A binder for this site on flagellar assembly protein H, from Eubacteriales, faces a mixed chemical problem. The surface is largely helical, with leucine, isoleucine and phenylalanine side chains lying among polar and charged groups. Covering the oily parts also means approaching neighbours that are costly to strip of water.

Target sequence: MVLEGFDQEAYEKAMKKEGYEDGYQDGKKEEQERGICGLIHSLKEFDIPKGQILQKLQDTYELTEEEARGCIEKYW

Starting design, a minibinder of 75 residues: DEENRDFRHKINNFKVISEIILESTDSKEIKKAAEAAYEETKKLLKQPLSEEDLKEVIKDIRKALKELVKKFFKA

Modelled complex:
């Protein structure tokens, strides 16, 4: 904390901005997670082989193979 | 509108299924049908449709895609 030039209003504005950005990123990640879950369930409903599901998750959501495999394990 | 968003997710997933078929088949008949489904889903994602219209379209596309996937994966 810098003691010289402390501005209560600027401090409060920075806290609001930080909270807004965190909420935006959390909302975006949550929406992406719902999309991933829905895609896995849709492809499973159509009996698409897991290998193709794994590939499409990586392509559609820009996931690594490890991340996509984890998503399949989590939502299968 | 959360329900409209859910319908759009389903349409996008149908588009992904169409893409999988297009990437996987050598059959001209299956390719043509999958291309039609792909273009229809892509068009629907660009248009504002009522929830009632979306429900009916989703039902029709799901039925068509299930038959197509059945033909493709059935040896």

All structures here, and all verdicts on whether binding rises, falls or holds steady, are computed rather than measured.

The binder meets the target with its first and third helices. Each trial makes substitutions in the template, meaning the best binder so far, and is compared with it.

## Trial 1: Positions 14 and 20

Do Phe14 to Lys and Ile20 to Trp together favour or disfavour complex formation? They are predicted to disfavour it strongly.

In the template's first helix, Phe14 rests against target Phe46, and Ile20 against target Ile48 and Lys56. The variant cannot be placed reliably on the target. Lysine may bring charge to an oily contact, and tryptophan may be too bulky, but their effects cannot be separated. Neither is kept.

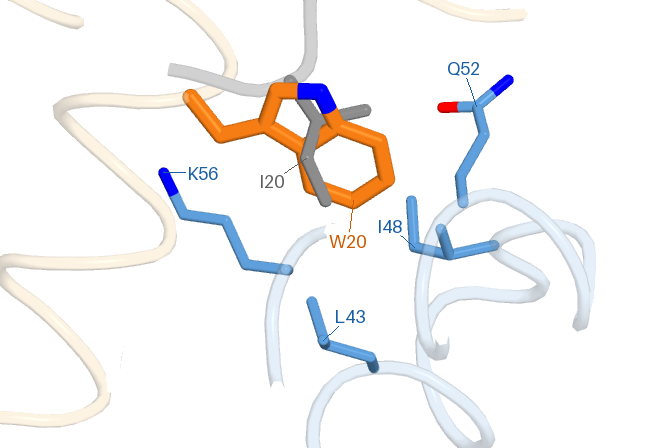
Binder Ile20 to Trp, with the old side chain in gray, the new one in orange, and target Leu43, Ile48, Gln52 and Lys56 in blue. In every panel, a dashed line is a polar contact in that particular model; only those that persist from model to model count as bonds in the text.

## Trial 2: Positions 16 and 65

Would Val16 to Asp with Leu65 to Ala make this a weaker binder? Yes, a far weaker one is predicted.

Binder Val16 touches target Leu39 and Lys56, while binder Leu65, on the third helix, meets target Phe46. No dependable arrangement emerges for the variant. A carboxylate beside leucine and a shortened side chain beside phenylalanine could both cost hydrophobic contact. The template stands.

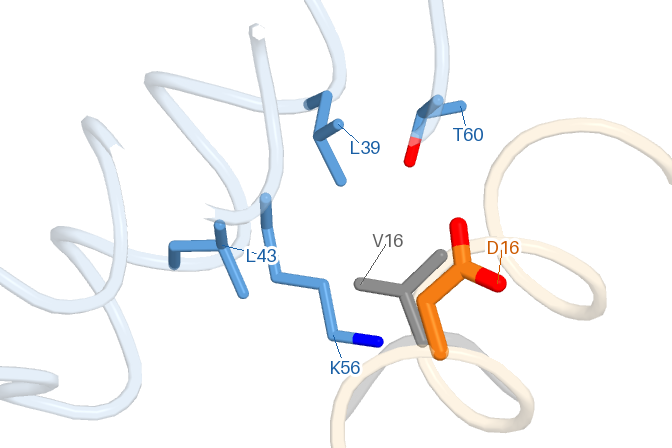
Binder Val16 to Asp, overlaid on the template's pose, with target Leu39, Leu43, Lys56 and Thr60.

## Trial 3: Position 17

Could Ile17 to Phe weaken the interaction? Yes, it is expected to weaken it greatly.

From the first helix, binder Ile17 nestles against target Leu43 and Phe46. With phenylalanine, the binder's position becomes uncertain. Both side chains are hydrophobic, so shape is the likely difficulty: a broad, rigid ring may not fit where a compact branched chain does. Ile17 stays.

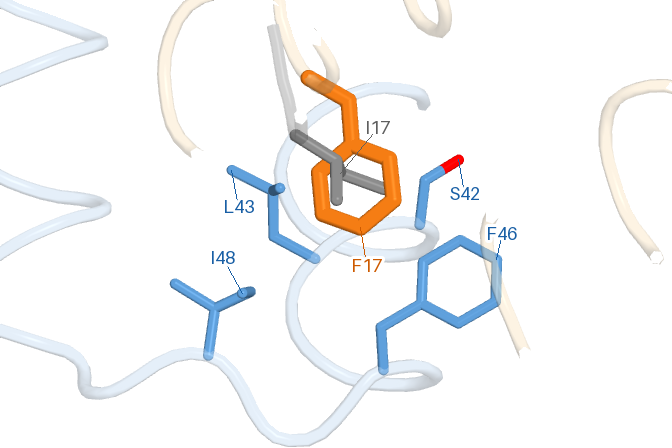
Binder Ile17 to Phe, with target Ser42, Leu43, Phe46 and Ile48.

## Trial 4: Positions 23 and 69

How do Glu23 to Asp and Val69 to Phe alter the interaction? The modelled interaction is diminished.

Binder Glu23 forms a salt bridge with target Lys56, which aspartate, one carbon shorter, hardly reaches. On the third helix, Phe69 meets target Phe46 and Ile48, as valine does. The lost bridge is a plausible cause, although crowding by the ring may contribute. Both substitutions are dropped.

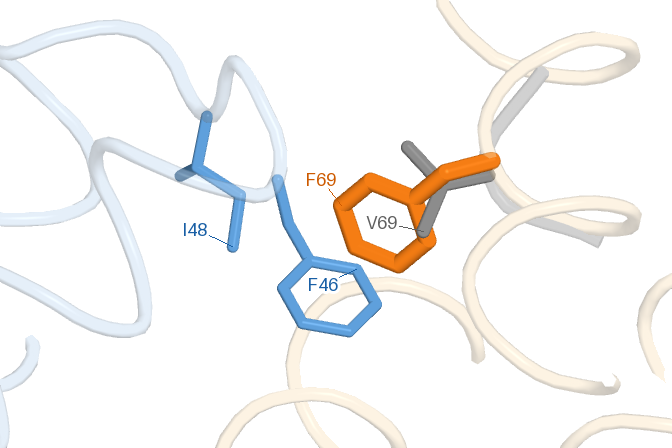
Binder Val69 to Phe, with target Phe46 and Ile48.

## Trial 5: Position 9

Is complex formation favoured or disfavoured by His9 to Tyr? Neither; predicted formation is about the same.

His9, on the binder's first helix, only grazes target Glu31 and Gly35. Tyrosine brushes these and target Arg34 just as lightly. The position seems too peripheral for a larger ring to bury much surface, and the template keeps histidine.

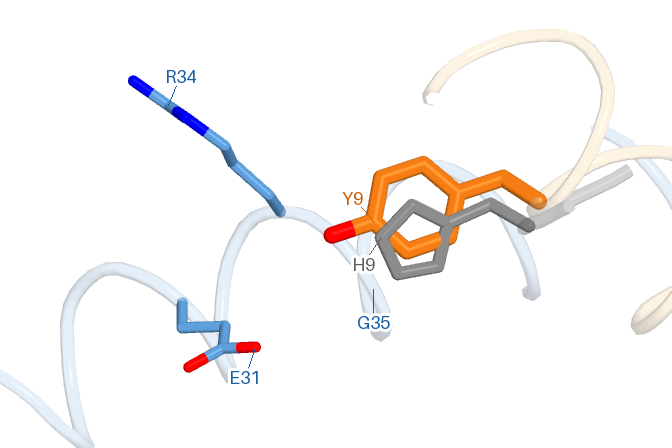
Binder His9 to Tyr, with target Glu31, Arg34 and Gly35.

## Trial 6: Position 23

Might Glu23 to Leu make this a weaker binder? Yes, by a wide margin in the prediction.

Leucine cannot replace glutamate's salt bridge to target Lys56, and the variant finds no convincing placement. Taken with the aspartate variant, this suggests that the position needs both a negative charge and the length to deliver it. Glu23 remains.

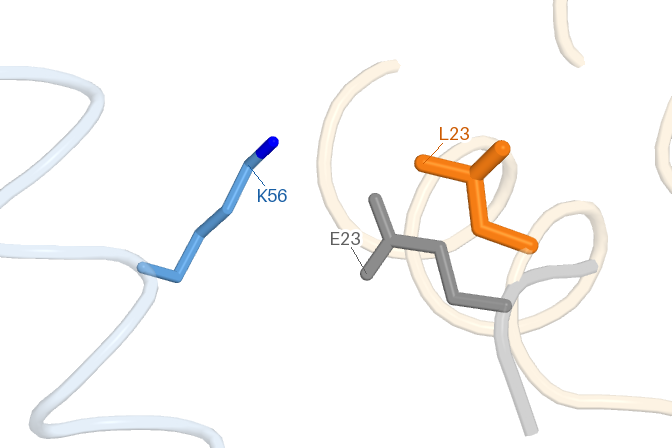
Binder Glu23 to Leu, with target Lys56.

## Trial 7: Position 13

Could Asn13 to Phe weaken the interaction? Yes, the computation says it likely does.

Asn13, on the binder's first helix, lies against target Leu39 and Ser42 and makes hydrogen bonds to that serine and to the backbone of target Gly38. The variant's contacts are uncertain, but a phenyl ring cannot supply those bonds and may crowd the target helix. The template is unchanged.

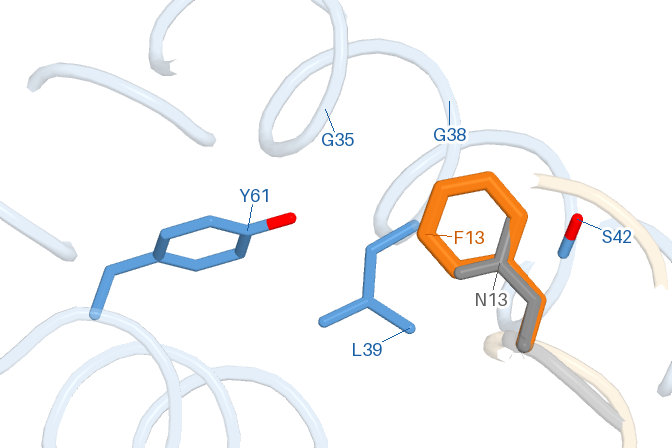
Binder Asn13 to Phe, overlaid on the template's pose, with target Gly35, Gly38, Leu39, Ser42 and Tyr61.

## Trial 8: Positions 16 and 17

What do Val16 to Glu and Ile17 to Trp do to the interaction? It is predicted to be greatly diminished.

These neighbouring binder residues together cover target Leu39, Leu43, Phe46 and Lys56. Glutamate could in principle pair with that lysine, but no trustworthy complex emerges. The result echoes the earlier acid at position 16 and ring at position 17, without showing which matters more here. Neither is carried forward.

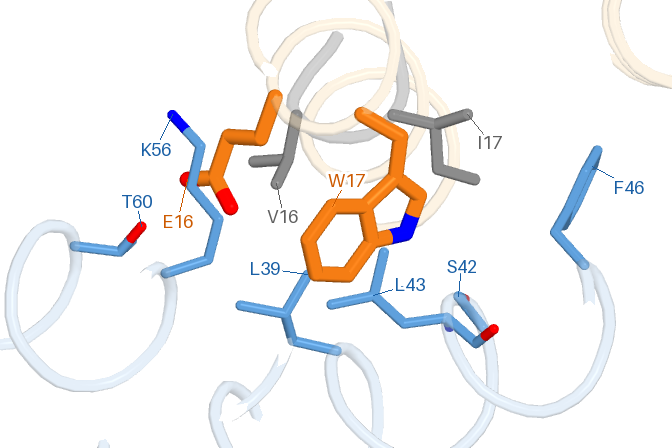
Binder Ile17 to Trp and Val16 to Glu, overlaid on the template's pose, with target Leu39, Ser42, Leu43, Phe46, Lys56 and Thr60.

## Trial 9: Positions 62 and 66

Do Arg62 to Glu and Lys66 to Gln favour or disfavour complex formation? Neither; it is computed to be essentially unaffected.

Both template residues reach from the third helix to form salt bridges with target Glu45. The variant loses these and puts its own Glu62 near that like charge, although both new side chains contact target Phe46. Perhaps the bridges are worth little because water competes for the charges. The template is retained.

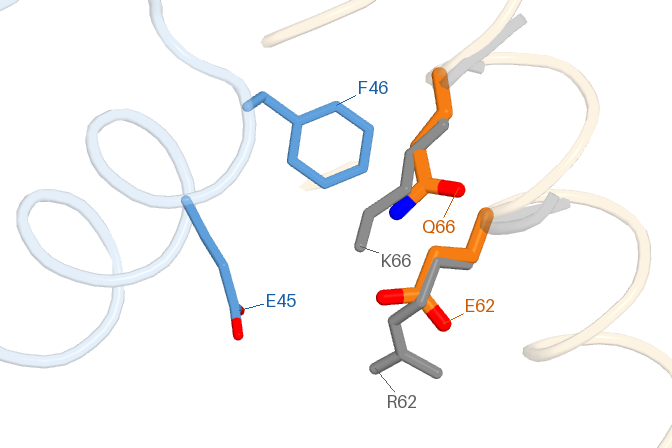
Binder Lys66 to Gln and Arg62 to Glu, with target Glu45 and Phe46.

## Trial 10: Position 13

Would Asn13 to Asp leave the binder weaker? Yes, weaker binding is predicted.

Aspartate has nearly the shape of asparagine, yet the variant has no well-defined position on the target. Its side chain is charged and cannot donate a hydrogen bond. Since phenylalanine also fares worse, the amide's bonding to target Gly38 and Ser42 probably matters beyond simple fit. Asn13 stays.

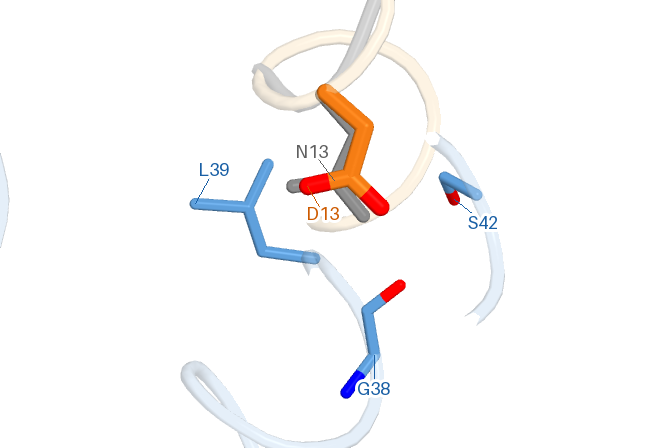
Binder Asn13 to Asp, overlaid on the template's pose, with target Gly38, Leu39 and Ser42.

## Trial 11: Positions 10 and 72

Could Lys10 to Leu with Phe72 to Gln weaken the interaction? Unlikely; the pair is predicted to strengthen it.

Position 10 is on the binder's first helix and position 72 on its third, and neither touches the target consistently before or after. Binder Phe73, however, exchanges contact with target Ile48 for target Gln52. The helices may settle differently, but the contacts do not explain the gain, and neither substitution can claim it alone. Both enter the template.

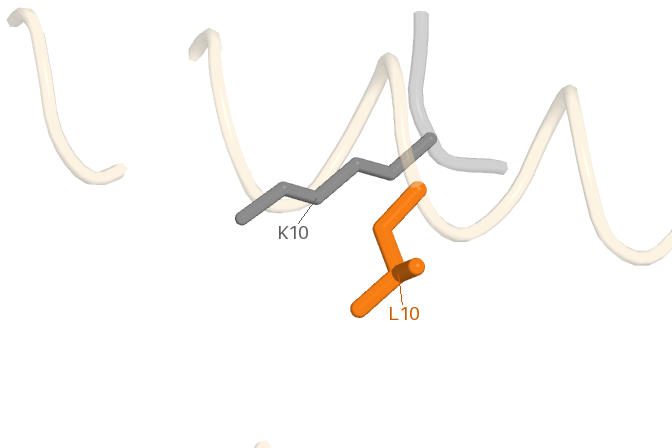
Binder Lys10 to Leu, with no target residue near enough to be drawn.

## Trial 12: Position 16

How does Val16 to Ile alter the interaction? The computed interaction is enhanced.

Isoleucine keeps valine's partners, target Leu39 and Lys56. Its extra carbon probably fills the space between the leucine and the lysine's hydrocarbon stem more fully. A preference for hydrocarbon would also fit the poor showing of both variants with an acid here. Ile16 joins the template.

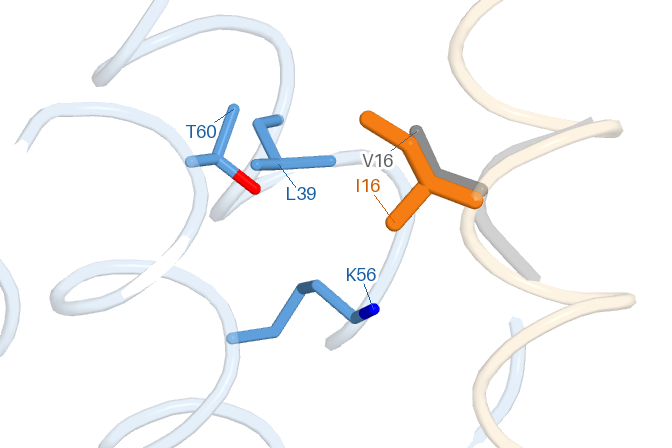
Binder Val16 to Ile, with target Leu39, Lys56 and Thr60.

## Trial 13: Position 20

Is complex formation favoured or disfavoured by Ile20 to Gly? Heavily disfavoured, according to the prediction.

In the current template, Ile20 fits among target Leu43, Ile48, Gln52 and Lys56. Glycine retains only a glancing contact with the lysine, probably leaving a cavity and loosening the helix. Binder Asn13 recovers a hydrogen bond to the backbone of target Gly38, which the template now lacks, but this does not compensate. Ile20 is kept.

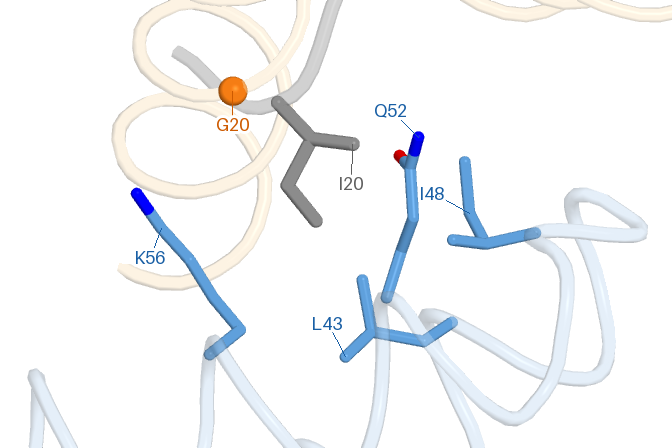
Binder Ile20 to Gly, with target Leu43, Ile48, Gln52 and Lys56.

## Trial 14: Position 65

Might Leu65 to Gly give a weaker binder? Yes, it is expected to be weaker.

Binder Leu65 presses against target Phe46, whereas glycine scarcely meets the ring. Lost hydrophobic cover and a more flexible third helix are both reasonable explanations. Binder Asn13 again regains its bond to target Gly38 without offsetting the loss. The template stands.

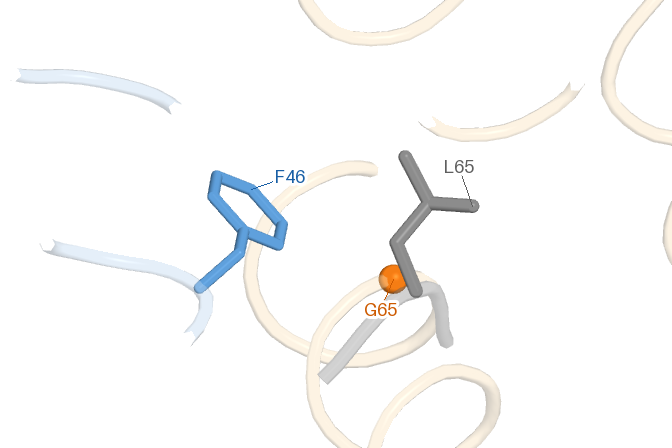
Binder Leu65 to Gly, with the template overlaid on the variant's pose beside target Phe46.

## Trial 15: Position 65

Could Leu65 to Val weaken the interaction? Yes, that is the predicted effect.

Valine still contacts target Phe46, but binder Lys66 loses its packing and salt bridge with target Glu45. Trial 9 suggests that this bridge is dispensable, so valine's shorter reach or lower helix propensity is the likelier cause. Leucine remains.

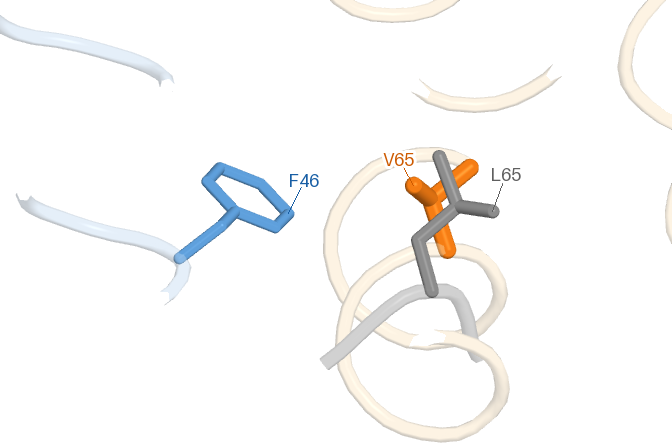
Binder Leu65 to Val, with target Phe46.

## Trial 16: Position 74

What does Lys74 to Tyr do to the interaction? It is predicted to enhance it.

Lys74, in the loop at the binder's end, has no lasting contact with the target. Tyrosine lies against target Asp47 and hydrogen-bonds to its backbone. This new hold on a target loop appears to outweigh the lost contact between binder Val69 and target Phe46. Tyr74 is carried into the template.

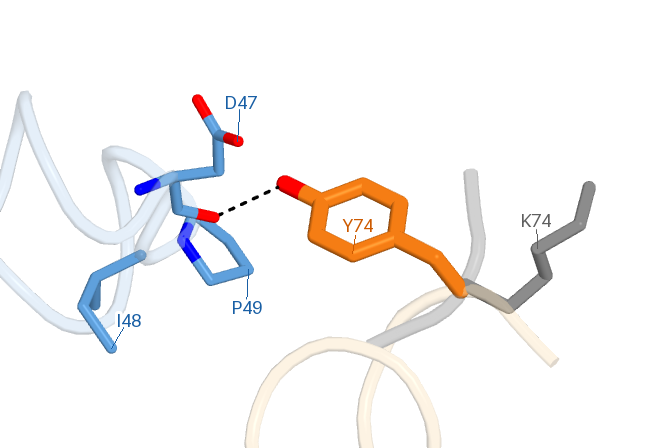
Binder Lys74 to Tyr, with target Asp47, Ile48 and Pro49.

## Trial 17: Position 2

Does Glu2 to Arg favour or disfavour complex formation? Neither; modelled formation stays much the same.

At the start of the binder's first helix, neither side chain engages the target steadily, which probably explains why reversing the charge matters so little. The template keeps Glu2.

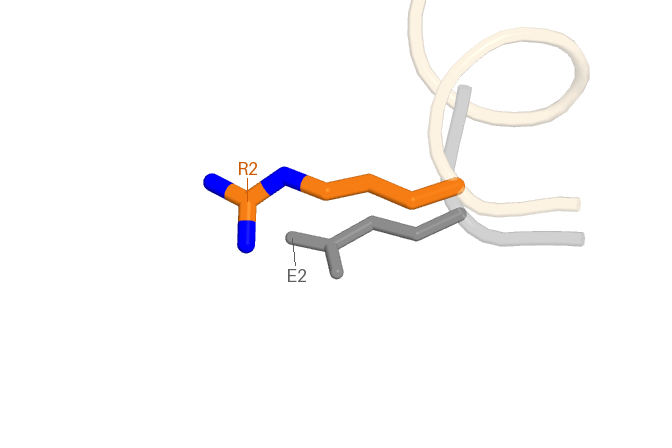
Binder Glu2 to Arg, with no target residue near enough to be drawn.

## The resulting design

The best design combines Lys10 to Leu, Val16 to Ile, Phe72 to Gln and Lys74 to Tyr. It is predicted to be far better than the starting design, and its interface is modelled with confidence.

Final sequence: DEENRDFRHLINNFKIISEIILESTDSKEIKKAAEAAYEETKKLLKQPLSEEDLKEVIKDIRKALKELVKKQFYA

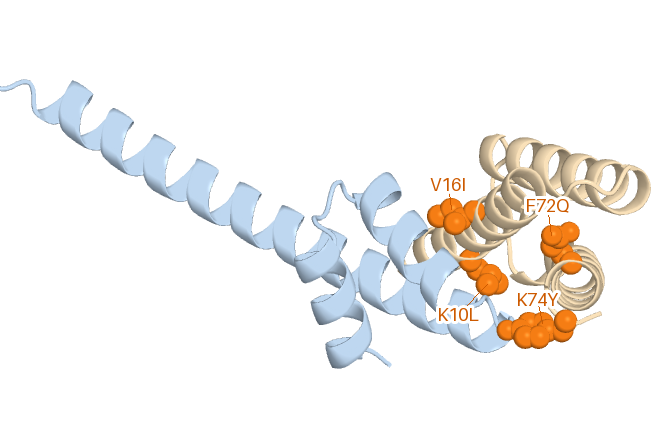
The whole final complex, with the target in pale blue, the binder in pale orange and the side chains that differ from the start as orange spheres.

## What this target wants

The predictions favour an aliphatic centre: binder Ile16, Ile17 and Ile20, supported by Leu65, covering target Leu39, Leu43, Phe46 and Ile48. Beside it they favour a neutral amide at binder position 13, bonding to target Ser42, and glutamate at position 23, reaching target Lys56. Binder Glu19 also pairs with that lysine, although its contribution is untested.

At the edge, tyrosine at binder position 74 is favoured, extending the interface to target Asp47 beside the contacts of binder Val69 and Phe73. Binder Leu10 and Gln72 help as a pair, for unclear reasons, while positions 2, 9, 62 and 66 tolerate the substitutions tried.

The predictions argue against aromatic rings at binder position 17, shrinking positions 20 or 65, and giving up the amide at 13 or the charge at 23. Acids at 16, tryptophan at 20, lysine at 14, aspartate at 23 and phenylalanine at 69 also look best avoided, although each appears only alongside another substitution.